# Shaping a minibinder for the myosin-IXa Rho-GAP domain

Target, the Rho-GAP domain of rat unconventional myosin-IXa: VELSRLTSEDRAVPLVVEKLINYIEMHGLYTEGIYRKSGSTNKIKELRQGLDTDAESVNLDDYNIHVIASVFKQWLRDLPNPLMTFELYEEFLRAMGLQERKETIRGVYSVIDQLSRTHLSTLERLIFHLVRIALQEDTNRMSANALAIVFAPCILRCPDTTDPLQSVQDISKTTTCVELIVVEQMNKY

Starting binder, 65 residues: QRRRRNRELKRILKELLERFAKIFDDDDDFELKEFFEKFLQSDEDDDEYALEYMIKKLRKALRRR

This is the structural model for those sequences.
């Protein structure tokens, strides 16, 4: 389902996103390996189906935290248009090619500002969430780098390519882009 | 020419795998971690198919996270 169909004038961020993030911030900030460790495949399928059917009725207390985290990443990965969008993908990567860090940061944020309201608001919610997790790295062992590694494939998705060199470069650039955003927001704390 | 390209690709892939190494430290990842570590320690010239296999395996591992 497209992100825009899950939002409205009164709801800038999809209900399922708020529900999952709120739960993980309440119960998972100090969990070792949050977002890195996987949950049971069968439980992931069950929770995913429950959220797709009626997100409001789902009781997240019935699920292990790693199942919940896995479902959230899968939910992001399965968006028809990724959170940072296919349309802006090359602009993000172009910004990552700038030579100085200050220019790169400015370029990345300029591309972020081109996102639609729903994509921007949802990305902001996600990034602040990742910052809260990264700030507890001493306990949960998830750095900004680690979070970027696991989230970049979900939110800054590469269009298909058969060129192996391009593939590796894109993985590196997309990961670094997400890491840069998280680190820059961490520096505001 | 081809060998130079493959060596550059392998060098970049090794740097990426080293950067990503901590993601695979869990007990459930033991076989995958050993597979990547063996690749990282190898000085062998790999052909293009071997390198593409490594990239595909990395992408799949990241998707599973």

The target site includes a largely hydrophobic stretch, from Pro164 and Leu165 past Val168 and Ile171 to Ile149, bordered by charged residues such as Asp163, Glu179 and Arg36. The binder meets it mainly with helices 1 and 3. All structures and binding outcomes here are computed, not measured.

## Candidate 1

How do methionine in place of Ile12, glycine in place of Glu48, leucine in place of Ile55 and lysine in place of Leu62 affect binding?

Result: Very negatively, the prediction says, with no reliable pose. Both isoleucines originally touch the target's Val168, but the four effects cannot be separated.

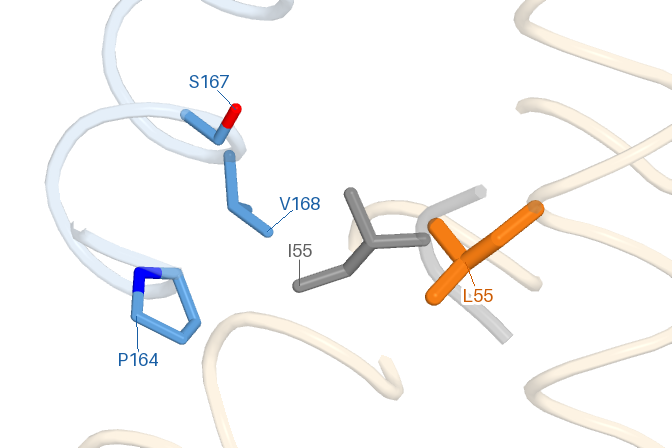
Leucine in place of Ile55, overlaid on the earlier pose, with the old side chain gray, the new orange and target Pro164, Ser167 and Val168 blue. Each close-up shows one of several predicted models, with close polar atoms joined by dashes; the text counts only contacts that most of the models share.

## Candidate 2

Should tryptophan in place of Leu9 be avoided?

Result: Yes, predicted binding drops. This helix 1 leucine rests against the target's Pro164, Leu165 and Val168. Tryptophan leaves the pose uncertain, perhaps because its rings are too bulky.

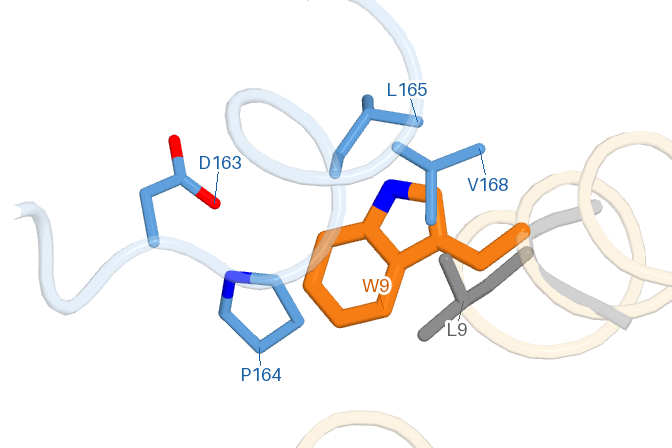
Tryptophan in place of Leu9, near target Pro164, Leu165 and Val168.

## Candidate 3

Does tyrosine in place of Arg5 undermine what the starting design does well?

Result: No, it improves predicted binding and becomes the running best. Early in helix 1, arginine forms a salt bridge with the target's Asp163. Tyrosine hydrogen-bonds to Asp163 and the Leu165 backbone while leaning on Leu165, so it probably suits this mixed polar and oily surface.

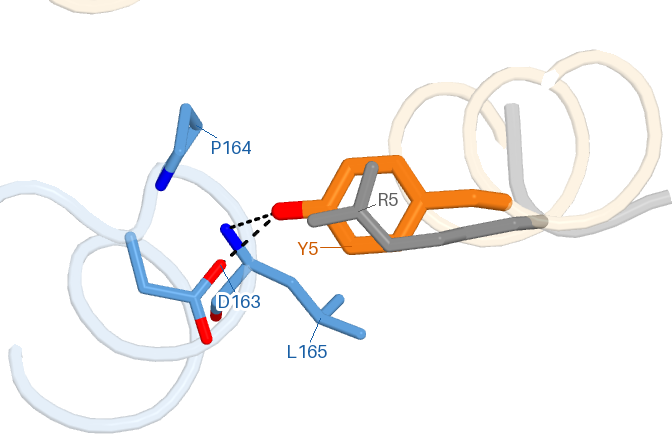
Tyrosine in place of Arg5, near target Asp163 and Leu165.

## Candidate 4

With alanine in place of Ile12, glutamate in place of Asp28, methionine in place of Glu52 and leucine in place of Arg63, does the binder hold on differently?

Result: Yes, it is predicted to hold better, and all four carry forward. Ala12 only grazes the target's Val168, while the binder's Leu16 gains contact there and its Glu8 reaches the target's Leu165. Met52 keeps glutamate's contact with the target's Pro164, plausibly a better nonpolar match. Leu63 loosens contact with the target's Arg77, and position 28 stays off the interface. No single replacement can take the credit.

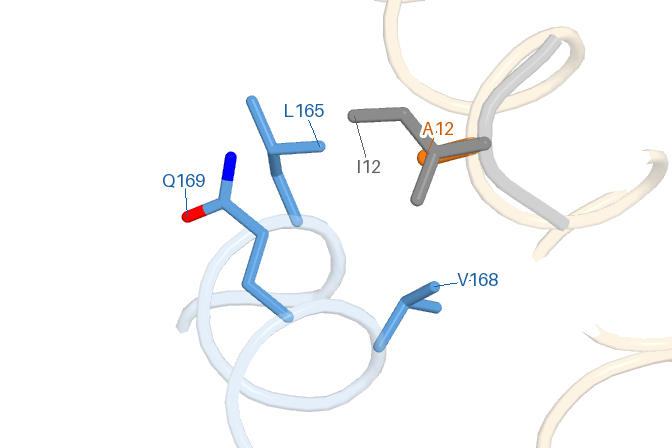
Alanine in place of Ile12, near target Leu165 and Val168.

## Candidate 5

What is the impact of methionine in place of Phe20?

Result: Negative, in the prediction. From helix 1, the ring spans the target's Ile149, Ile171 and Thr175. Methionine reaches only Ile149, suggesting that a flexible chain cannot cover this broad patch.

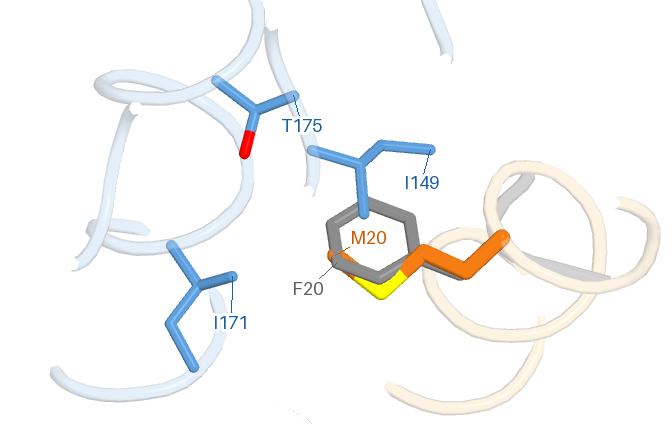
Methionine in place of Phe20, near target Ile149, Ile171 and Thr175.

## Candidate 6

Should we avoid combining lysine in place of Tyr5, methionine in place of Leu9, glutamine in place of Lys22 and isoleucine in place of Arg64?

Result: Yes, modelled binding falls. Lys5 forms a salt bridge with the target's Asp163 but gives up Leu165, a possible cause. Met9 retains leucine's partners, Gln22 makes only faint contacts, and the Ile64 backbone hydrogen-bonds to the target's Ser38.

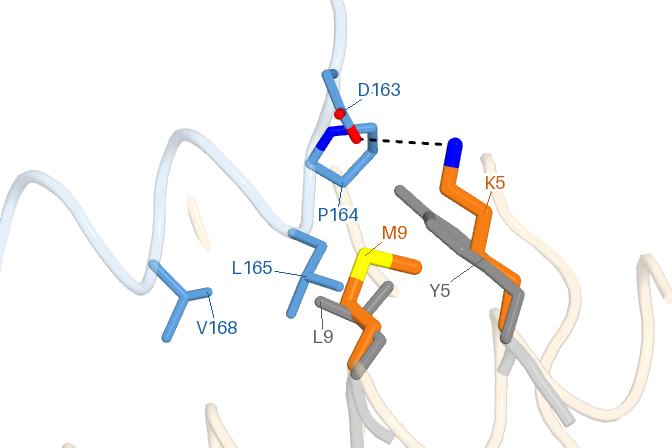
Methionine in place of Leu9 and lysine in place of Tyr5, near target Asp163, Pro164 and Leu165.

## Candidate 7

Does histidine in place of Arg19 undermine the running best?

Result: Yes, predicted binding falls sharply. This helix 1 arginine hydrogen-bonds to the target's Ser172 and Thr176, lies against Thr175 and pairs with Glu179. Histidine keeps no lasting contact, probably being too short and mostly uncharged.

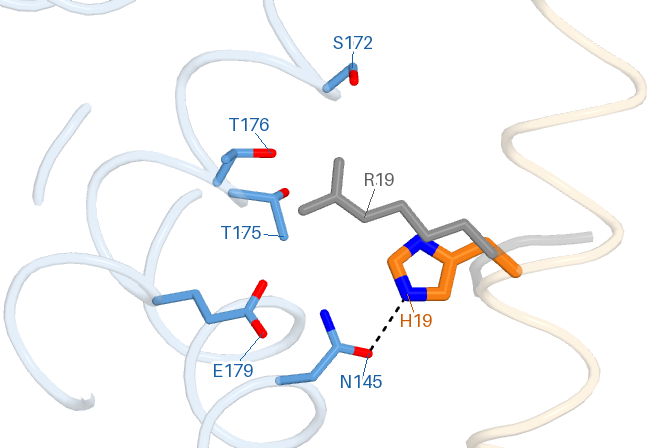
Histidine in place of Arg19, near target Ser172, Thr175, Thr176 and Glu179.

## Candidate 8

If we put leucine in place of Ile23, does the binder's hold change?

Result: Yes, its predicted hold weakens. Late in helix 1, isoleucine touches the target's Arg36, Ala146 and Ile149. Leucine misses Ala146, so the position of the branch seems to matter.

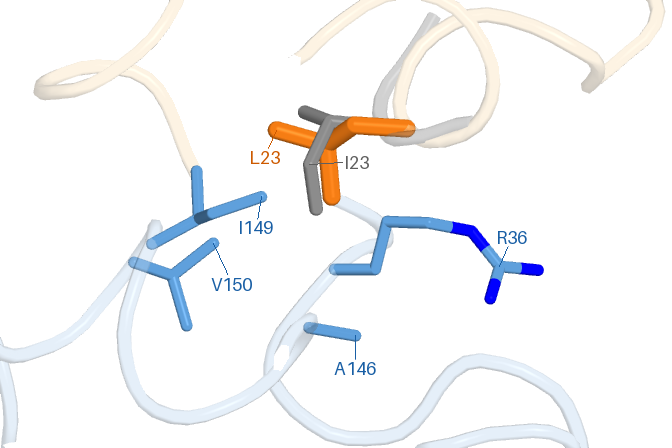
Leucine in place of Ile23, near target Arg36, Ala146 and Ile149.

## Candidate 9

How does lysine in place of Leu16 affect binding?

Result: Very negatively, by prediction. Midway along helix 1, leucine nestles against the target's Val168, Ile171 and Ser172. Lysine yields no dependable pose, likely because burying a charge there is costly.

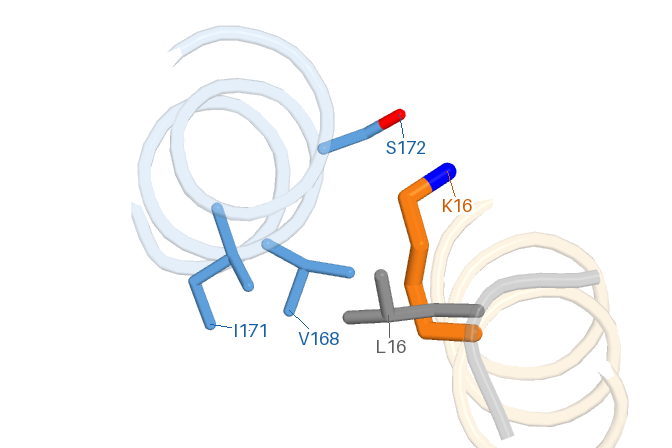
Lysine in place of Leu16, near target Val168, Ile171 and Ser172.

## Candidate 10

Should we avoid combining asparagine in place of Leu16, glutamine in place of Arg19, glutamate in place of Asp26 and tyrosine in place of Ile55?

Result: Yes, computed binding declines. Asn16 hydrogen-bonds to the target's Val168 backbone and Tyr55 adds contact with its Ser167. However, Gln19 loses arginine's polar network, and Glu26, in a loop, loses the salt bridge to the target's Arg36. These losses may outweigh the gains.

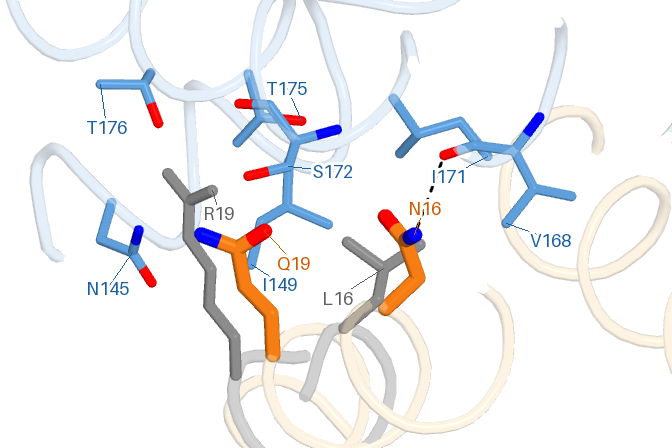
Glutamine in place of Arg19 and asparagine in place of Leu16, near target Val168, Ile171, Ser172 and Thr176.

## Candidate 11

Does threonine in place of Leu9 undermine the running best?

Result: No, predicted binding improves, making this the new running best. Threonine keeps the target's Pro164 and Leu165. The binder's Tyr5 loses its hydrogen bond to that leucine's backbone, but Tyr5, Leu13 and Ile55 gain contact with the target's Asp163, Val168 and Ser167, respectively. A smaller side chain may let the helices settle closer.

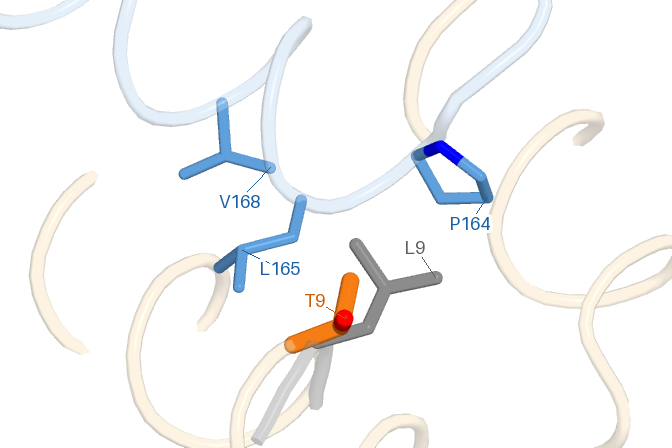
Threonine in place of Leu9, near target Pro164 and Leu165.

## Candidate 12

With leucine in place of Ala12, glutamate in place of Leu16, valine in place of Glu48 and alanine in place of Arg59, does the hold change?

Result: Yes, the predicted hold is far weaker, with no trustworthy pose. A charge at position 16 is again suspect, though removing Arg59, which lies against the target's Cys158 and Ile171, could contribute, as could the other replacements.

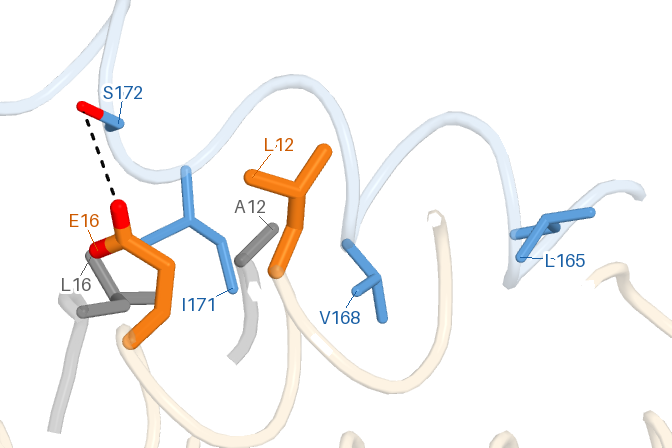
Glutamate in place of Leu16 and leucine in place of Ala12, near target Val168, Ile171 and Ser172.

## Candidate 13

What is the impact of glutamine in place of Glu8?

Result: Negligible, as predicted, so Glu8 stays. Both touch the target's Leu165 from helix 1, suggesting that this contact needs no charge.

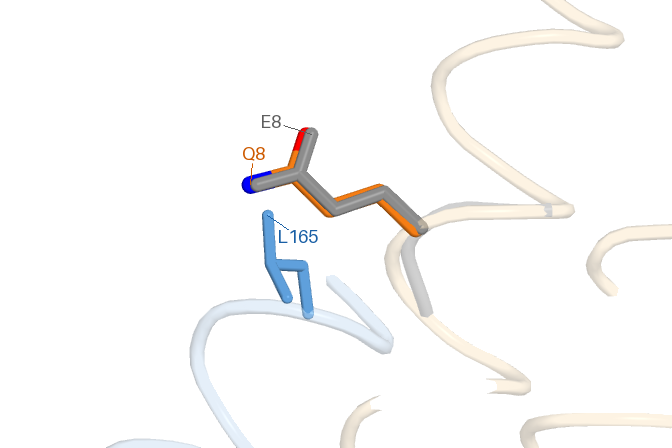
Glutamine in place of Glu8, near target Leu165.

## Candidate 14

Should isoleucine in place of Ala12 be avoided?

Result: Not necessarily; it is predicted to be neutral, and Ala12 stays. Both touch the target's Val168. The binder's Thr9 gains that valine while its Glu8 loses the target's Leu165, apparently an even trade.

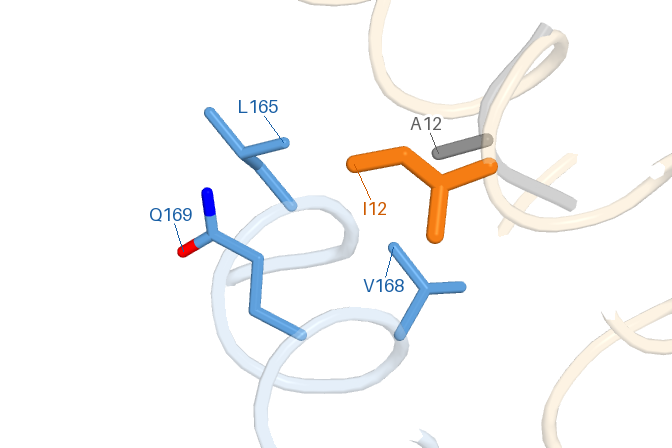
Isoleucine in place of Ala12, near target Leu165 and Val168.

## Candidate 15

Does methionine in place of Phe20 undermine the running best, now that it carries Thr9?

Result: Yes, predicted binding drops steeply. Methionine again keeps the target's Ile149 but loses Ile171 and Thr175, reinforcing the case for a ring.

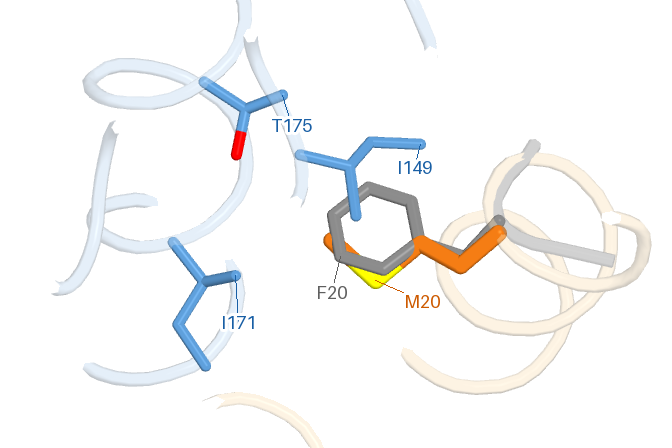
Methionine in place of Phe20, near target Ile149, Ile171 and Thr175.

## Candidate 16

With lysine in place of Glu8, valine in place of Phe20, glutamate in place of Asp26 and leucine in place of Arg65, does the hold change?

Result: Yes, the modelled hold loosens. Lys8 still touches the target's Leu165, but Val20 reaches only its Ile149. Glu26 loses the target's Arg36, which the binder's Asp25 picks up. The terminal Leu65 trades hydrogen bonds with the target's Arg36 and Ser70 for contact with its Val150. Several losses may share the blame.

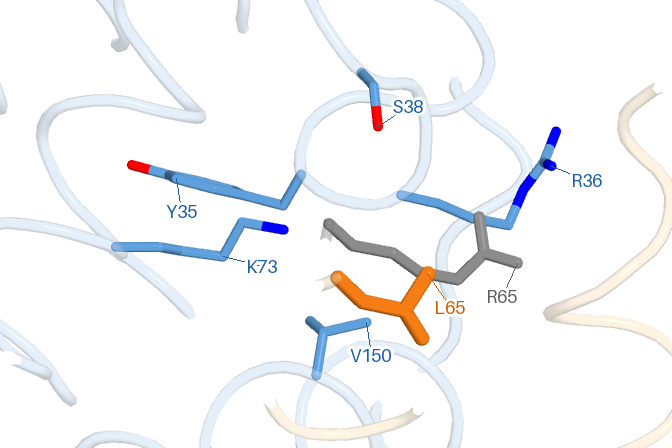
Leucine in place of Arg65, near target Arg36, Lys73 and Val150.

## Candidate 17

How does serine in place of Gln1 affect binding?

Result: Negligibly, in the prediction, so Gln1 stays. Neither residue makes lasting contact with the target from this end of the chain.

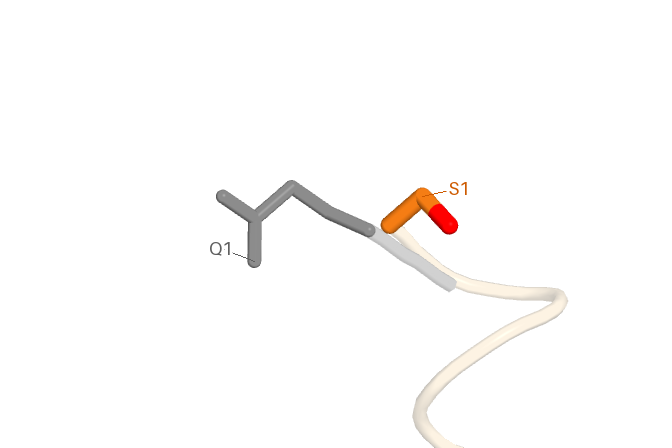
Serine in place of Gln1, with no target residue close enough to draw.

## What the target wants

The best design overall is candidate 11: QRRRYNRETKRALKELLERFAKIFDDDEDFELKEFFEKFLQSDEDDDEYALMYMIKKLRKALLRR

It carries Tyr5, Thr9, Ala12, Glu28, Met52 and Leu63, and is predicted to bind far better than the start, with a confidently modelled interface.

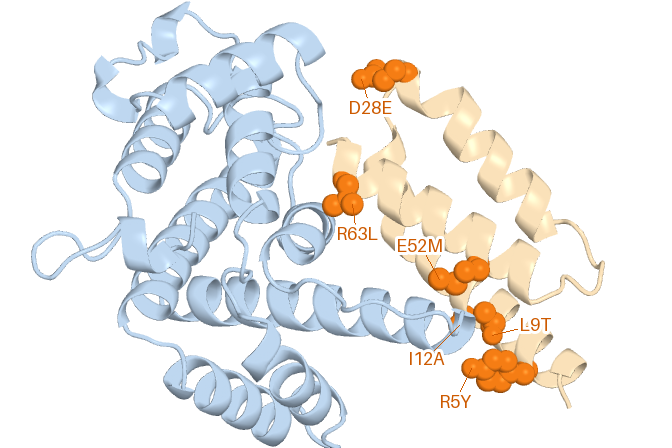
The final complex, with the target pale blue, the binder pale orange and side chains that differ from the start as orange spheres.

The predictions favor a hydrophobic core on binder helix 1: Leu16 against the target's Val168 and Ile171, Phe20 across its Ile149, Ile171 and Thr175, and Ile23 reaching its Ala146. Around that core, they favor Arg19 for the target's Glu179 and neighboring hydroxyls, Tyr5 for its Asp163 and Leu165, and a compact Thr9 beside its Pro164.

The binder's Asp26, Met52, Ile55, Arg59 and terminal residues add contacts, though none is tested alone. Positions 1, 8 and 12 tolerate the single replacements tried. The predictions argue against great bulk at binder position 9, charge at 16, shorter neutral residues at 19, losing the ring at 20, and leucine at 23.